The target is Dopa 4,5-dioxygenase from Pezizomycotina.

Target sequence: MSDPSLYTYPSPLEGYQNLPALPDERNDDGKSFKNPQTGVKSKAYSEFTSPIDNGVRGGFDVHIYFLQSDEGQTKFAKELWERIRREFPELRIYQPWDKPIGPHYTGMFEVNLFTPEQFGAFVPWLVINRGPLSALVHPNTGDDIRDHSQLATWMGEPLPVNLALLRRFLKSKA

Starting minibinder sequence: MTLEEALKAFGLSDEEIKEILEAAKKFGLTKSLTKTLSAFLADDEPMPTEEVVRFVNWFLVIMGDELKDN

Here is the predicted structure of the unmutated complex.
Amino acid sequence: MSDPSLYTYPSPLEGYQNLPALPDERNDDGKSFKNPQTGVKSKAYSEFTSPIDNGVRGGFDVHIYFLQSDEGQTKFAKELWERIRREFPELRIYQPWDKPIGPHYTGMFEVNLFTPEQFGAFVPWLVINRGPLSALVHPNTGDDIRDHSQLATWMGEPLPVNLALLRRFLKSKA
Amino acid sequence: MTLEEALKAFGLSDEEIKEILEAAKKFGLTKSLTKTLSAFLADDEPMPTEEVVRFVNWFLVIMGDELKDN
């Protein structure tokens, strides 16, 4: 049994049946494919799309983790936190916690992303600038368990997340 | 049950309770936090005091904006 197999996933073509055939032609490089000339860009360029619930916390959370007992990581995390505030003053950012908080087992700070533009700028920047720190990127869809597991993306080494706490919290909101 | 009663039931200190009551009132989260902690108390699985403190700090600072008392 694998961890991803505990969840079912809809077909990526759900809702895309009965469309014209895609072109088989290649671009001038002889390798990449030509795509249909629809004249319409995806809605995903301008807004986070369903099932993302872009509410008071934004469409995505980014958690940046550091081993709080490691002076080097702690220093790096605090410097990165300051750099993010200087580079991206428009982003919502929360204080660094130098101990476990909520479902997070190490030191951590959080950034919220409200638009595809913010996501498209910040995420690649973080890939390059995060140093030794792991980061979790997850959407906000209203299903906290799925958001922190099935829909999670990790930069660097993945870390444990306390899903049992999230289940208790989600249950308490019913 | 009151927020103070719920926090006492989880074994938080008088100082921790005072700070939490003040923060919850400041952020407009008293009712929401009380509801959540009451649900945690009703759960069969016990929750250590330390874990409750970590949850409350997270709730008040990060997660509670969606659950404000308005």

All structures and outcomes here are computed rather than measured, and a design's rank reflects how favorable its predicted interface looks.

## Mutant 1: K35N/F40L

The double change K35N/F40L ranks far lower than the starting design, which serves as the baseline. Both positions lie in the binder's helix 3. Lys35 only grazes the target's Ser172, whereas Phe40 rests against the target's Arg168, Phe169 and Ser172 and makes a backbone hydrogen bond to Arg168. The mutant has no reliable predicted pose, so its contacts cannot be read. Losing the aromatic ring is the more obvious suspect, but the effects of the two changes cannot be separated.

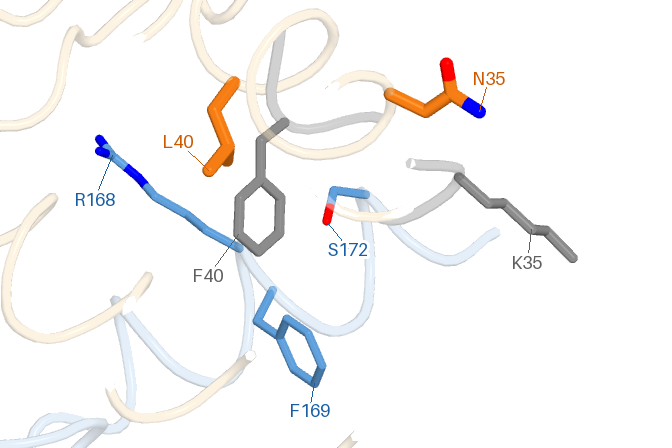
F40L and K35N with the target's Arg168, Phe169 and Ser172, showing old side chains in gray, new ones in orange and target residues in blue. Here and below, any dashes link polar atoms that lie close in one sampled model; some don't hold up in repeat predictions, and the text doesn't count them.

## Mutant 2: M47D

With M47D, the design ranks lower than the baseline. Met47, in the loop between binder helices 3 and 4, lies against the target's Arg168. Aspartate might seem a natural partner for arginine, yet the mutant cannot be placed on the target with confidence. The long, nonpolar methionine may cover the arginine's side chain in a way that a short, charged group cannot.

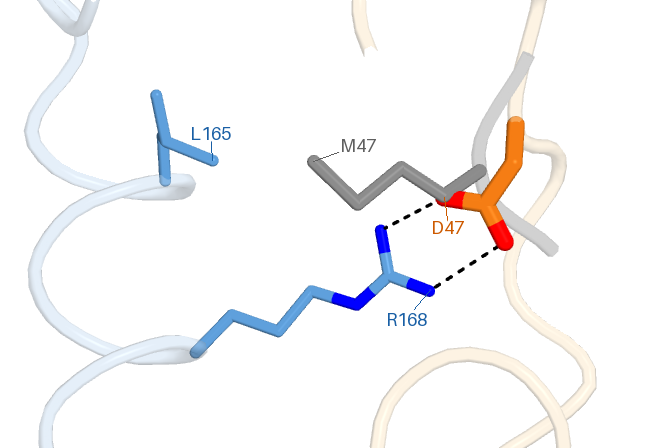
M47D with the target's Leu165 and Arg168.

## Mutant 3: E51W

E51W ranks far lower. Glu51, in binder helix 4, makes only glancing contact with the target's Asn162 and Leu165, and the tryptophan version yields no dependable pose. Such faint starting contacts do not explain so large a drop. The baseline keeps Glu51.

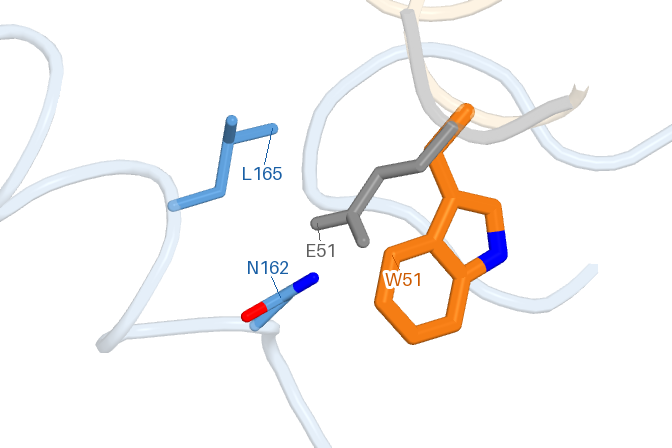
E51W, laid onto the earlier design's pose, with the target's Asn162 and Leu165.

## Mutant 4: T36S

T36S ranks about level with the baseline. In binder helix 3, Thr36 leans on the target's Phe169. Serine keeps the hydroxyl but lacks the methyl group, and it hydrogen bonds to the target's Ser172 instead. A small nonpolar contact appears to be traded for a polar one of similar value. The change is not carried forward.

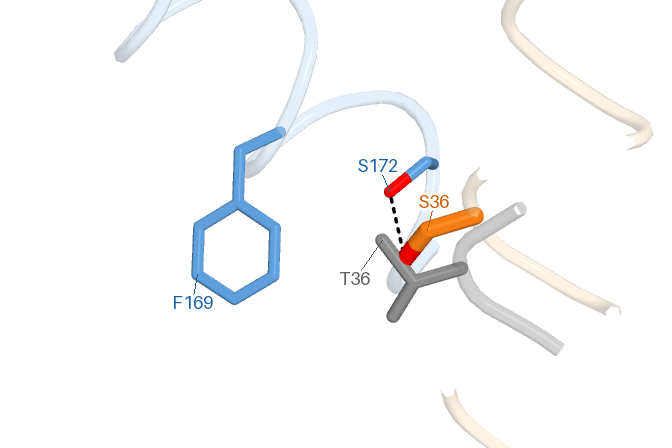
T36S with the target's Phe169 and Ser172.

## Mutant 5: F40Q/N57I

Combining F40Q and N57I gives a mutant that ranks far lower. The first change replaces the binder ring that meets the target's Arg168, Phe169 and Ser172 with a polar amide. The second puts a branched hydrocarbon in helix 4, where Asn57 touches the target's Ile101. No trustworthy pose emerges, and this pair alone cannot show which change is responsible. The starting design remains the baseline.

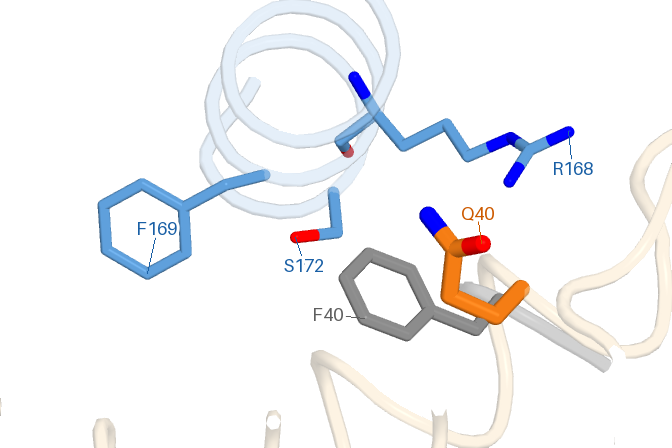
F40Q with the target's Arg168, Phe169 and Ser172.

## Mutant 6: M63R

The M63R mutant ranks higher and becomes the baseline. Met63, in binder helix 4, sits against the target's Arg57. Arginine keeps that contact, reaches the target's Phe169 and forms a salt bridge with its Asp144. It also comes close to the positively charged Arg57 and Lys173 of the target, but the new pairing and packing seem to outweigh any repulsion.

Elsewhere, the binder's Asp43 and Glu45 gain salt bridges to the target's Arg168, and the binder's Asn57 now touches the target's Trp97. Some of the benefit may therefore come from a wider settling of the interface.

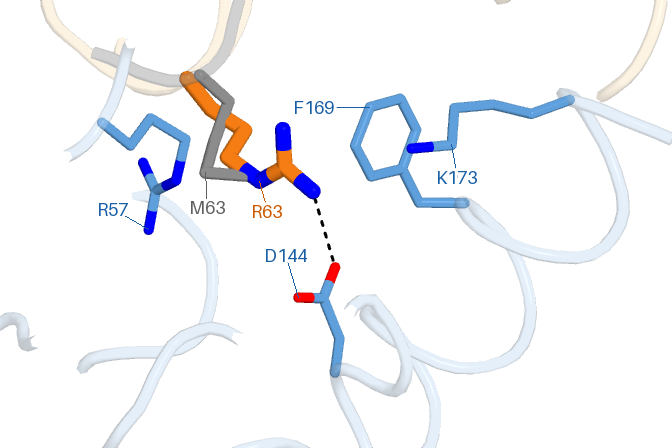
M63R with the target's Arg57, Asp144, Phe169 and Lys173.

## Mutant 7: R54W/N57Q

Together, R54W and N57Q rank higher, and both join the baseline. In binder helix 4, Arg54 lies on the target's Pro100 and makes a backbone-to-backbone hydrogen bond with Gly102. Tryptophan preserves both and spreads onto the target's Ile101 and Tyr105, a largely nonpolar loop surface well suited to a broad ring.

One turn along, the binder's Asn57 touches the target's Trp97 and Ile101, while glutamine keeps only Ile101. The salt bridge from the binder's Glu45 to the target's Arg168 also disappears. The added tryptophan packing is a plausible source of the gain, though neither change is tested alone.

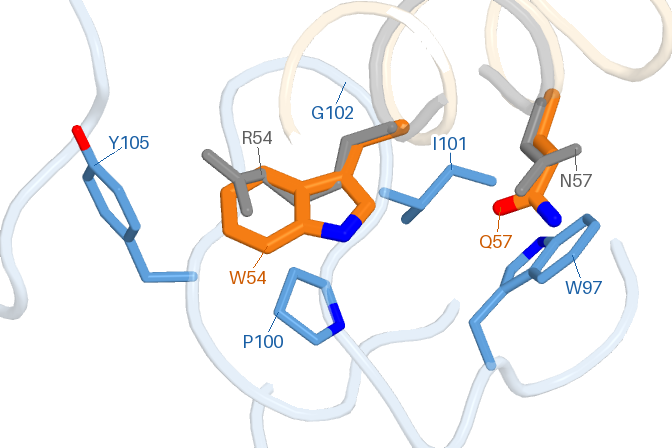
R54W and N57Q with the target's Trp97, Pro100, Ile101, Gly102 and Tyr105.

## Mutant 8: F40Q

On its own, F40Q ranks far lower than the baseline. The binder's Phe40 is nestled against the target's Arg168 and Phe169 at this stage, and with glutamine the predicted pose becomes unreliable. This isolates position 40: removing the ring is enough for a large drop. An aromatic face can pack with both another ring and an arginine, which a flexible amide probably does poorly. That reading also fits the earlier pairs containing F40L and F40Q, without clearing their other changes. Phe40 stays.

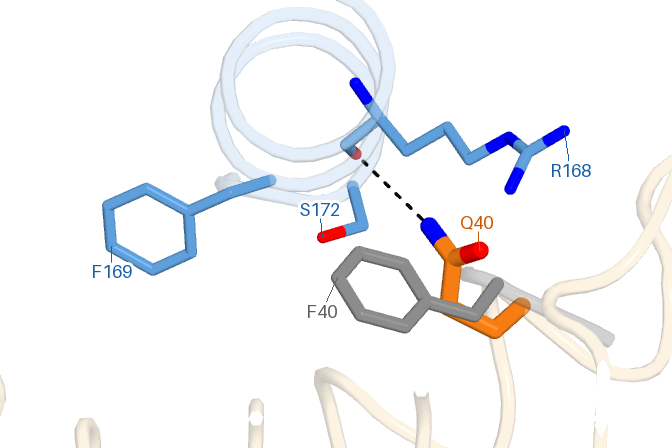
F40Q with the target's Arg168, Phe169 and Ser172.

## Mutant 9: V61N

V61N ranks higher and is carried forward. Val61, in binder helix 4, rests on the target's Trp97, and asparagine does the same. The side chain goes from nonpolar to polar with no new partner or hydrogen bond, so the contacts leave this gain unexplained.

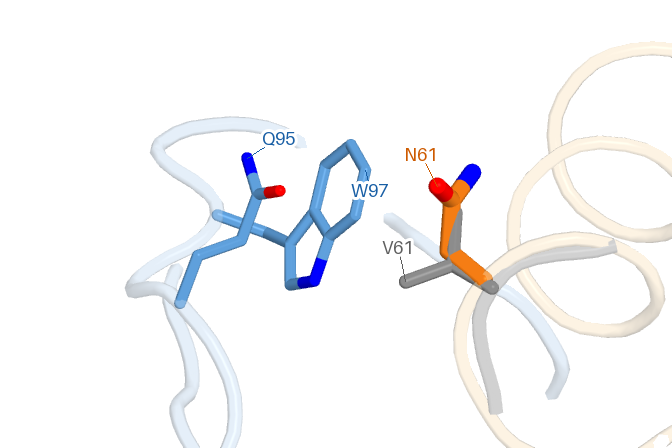
V61N with the target's Gln95 and Trp97.

## Mutant 10: D43K

Reversing a charge with D43K leaves the design ranked lower. Asp43, in the binder loop after helix 3, lies against the target's Arg168 and forms a salt bridge with its Lys171. Lysine holds no lasting contact with the target, probably because these positive neighbors repel it. The binder's Glu45 regains its salt bridge to Arg168, but that does not make up the difference, and the baseline retains Asp43.

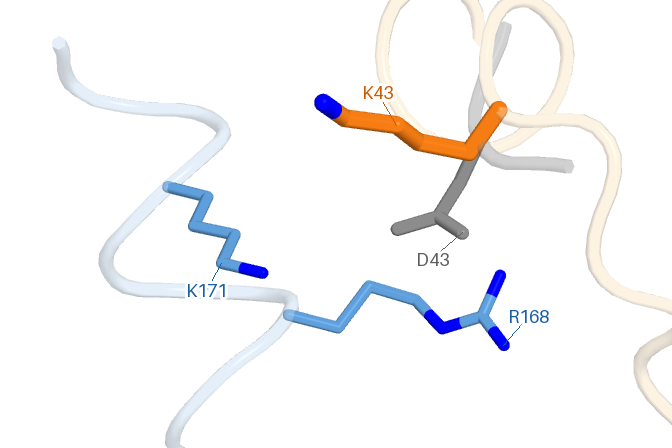
D43K with the target's Arg168 and Lys171.

## Mutant 11: I62Y

With I62Y the design ranks higher, making it the new baseline. Ile62, in binder helix 4, contacts the target's Tyr94 and Trp97. Tyrosine keeps these partners and extends to the target's Ile101 and Glu110. It also hydrogen bonds to Trp97 and makes a backbone hydrogen bond to the target's Arg57. A larger ring with a polar tip seems well matched to this mixture of aromatic and polar groups.

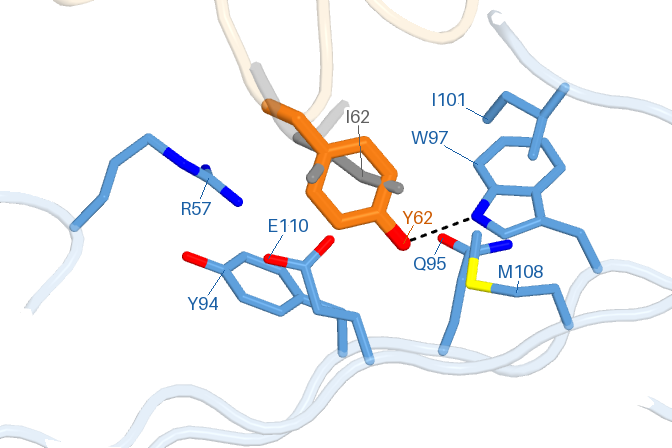
I62Y with the target's Arg57, Tyr94, Gln95, Trp97, Ile101, Met108 and Glu110.

## Mutant 12: E51D

E51D, which shortens the side chain by one carbon and keeps its charge, ranks far lower. The binder's Glu51 just brushes the target's Asn162, and aspartate has no persistent partner. Nearby, the binder's Trp54 loses its packing on the target's Ile101 and Tyr105. The binder's Phe40 gains a backbone hydrogen bond to the target's Arg168, and its Gln57 gains contact with the target's Trp97, without rescuing the design.

Since both a bulkier and a shorter residue fare badly here, Glu51 may act indirectly, perhaps by supporting the shape or seating of helix 4. It remains in the baseline.

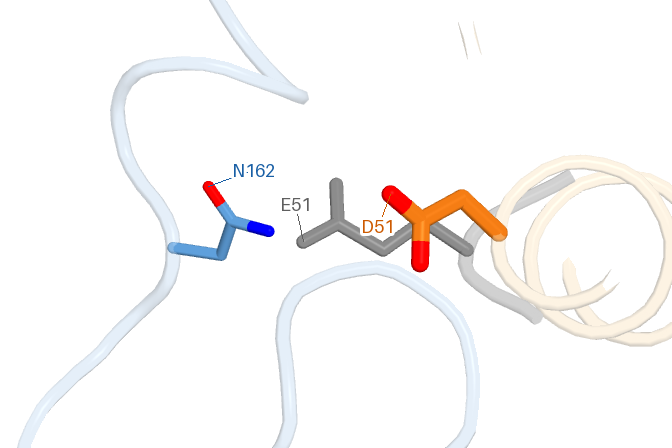
E51D with the target's Asn162.

## Mutant 13: D43M/N61I

The pair D43M/N61I ranks higher, and the baseline takes on both changes. Beforehand, the binder's Asp43 packs against the target's Arg168 and forms salt bridges with Arg168 and Lys171. Methionine gives up the charge pairing and lies along the target's Arg168, Lys171 and Ser172. Arginine and lysine have long hydrocarbon stems, which may suit a flexible, neutral partner better than the positive lysine tried earlier.

At binder position 61, isoleucine contacts the target's Trp97 just as asparagine does, while the neighboring Tyr62 loses touch with the target's Ile101. The gain cannot be assigned to either change, but it shows that a salt bridge at position 43 is dispensable in this combination.

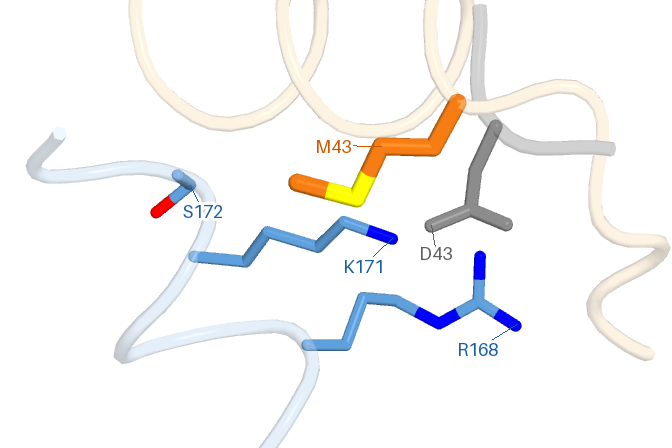
D43M with the target's Arg168, Lys171 and Ser172.

## Mutant 14: R63H

Introducing R63H makes the design rank lower. Like the binder's Arg63, histidine packs against the target's Arg57 and Phe169. It avoids the close approach of like charges to the target's Arg57 and Lys173, but loses the salt bridge to Asp144. Because the packing partners stay the same, the missing charge pair is the likeliest cause. The baseline keeps arginine.

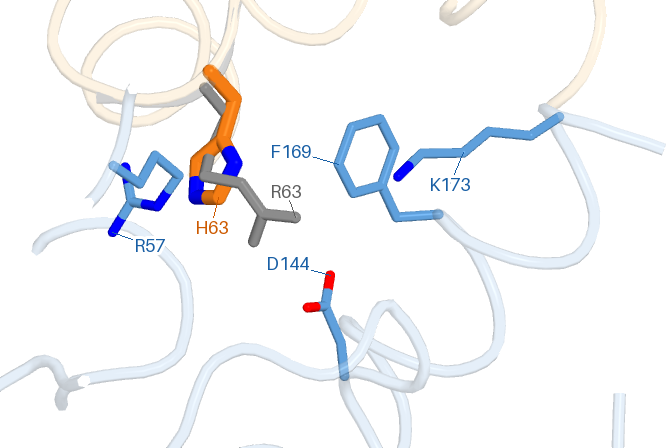
R63H with the target's Arg57, Asp144, Phe169 and Lys173.

## Mutant 15: R63Q

R63Q ranks lower as well. Glutamine retains contact with the target's Phe169 but neither packs on its Arg57 nor forms the salt bridge to Asp144. The binder's Leu67 also slips off Phe169. Methionine, histidine and glutamine all trail arginine at this position, suggesting that its combination of reach and positive charge is what counts. The change is dropped.

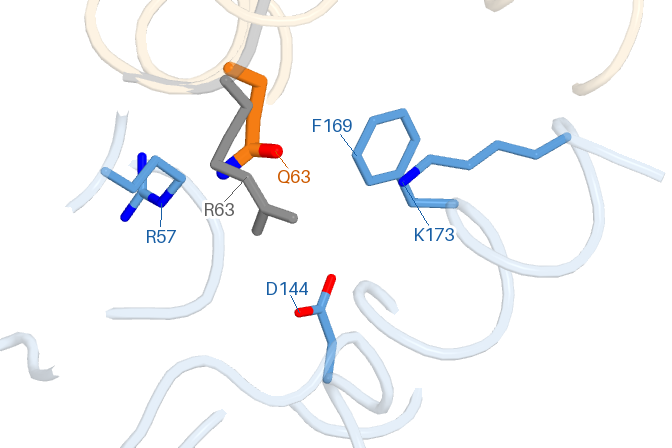
R63Q with the target's Arg57, Asp144, Phe169 and Lys173.

## What the target wants

The best design is mutant 13, which differs from the start by D43M/R54W/N57Q/V61I/I62Y/M63R. It ranks far higher than the starting design, and its interface is predicted with confidence.

Final sequence: MTLEEALKAFGLSDEEIKEILEAAKKFGLTKSLTKTLSAFLAMDEPMPTEEVVWFVQWFLIYRGDELKDN

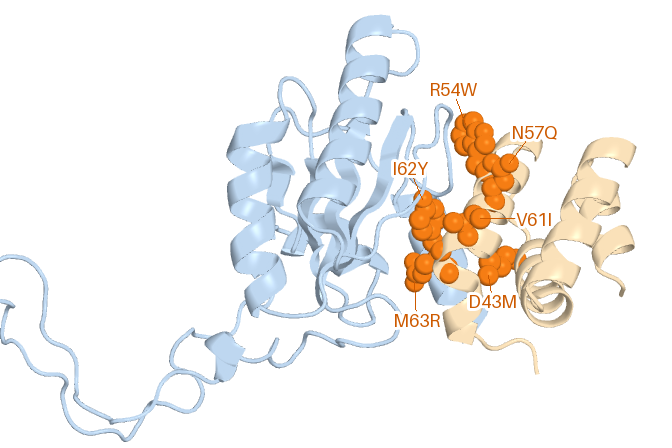
The final complex, with the target in pale blue, the binder in pale orange and side chains that differ from the start as orange spheres.

The predictions favor a largely nonpolar, aromatic cover for the target helix bearing Arg168 and Phe169. The binder's Phe40 meets both, and its ring appears important. Binder residues Thr36, Phe55, Trp58, Phe59 and Leu67 also surround Phe169, though of these only Thr36 is varied, with serine serving about equally well. In the binder loop, methionines at 43 and 47 lie against Arg168, and Glu45 supplies a salt bridge to it.

Along the target loop from Tyr94 to Tyr105, large rings are favored: tyrosine at binder position 62 for packing and hydrogen bonding, and tryptophan at 54, tested only together with Gln57. Position 61 contacts the target's Trp97 without a clear preference for polarity. At position 63, the predictions favor arginine, which reaches the target's Asp144 despite nearby positive charges.

The changes to avoid, by these predictions, are removing the ring at binder position 40, placing lysine at 43 or aspartate at 47, and giving up Arg63. Glu51 is also best retained, even though it hardly touches the target.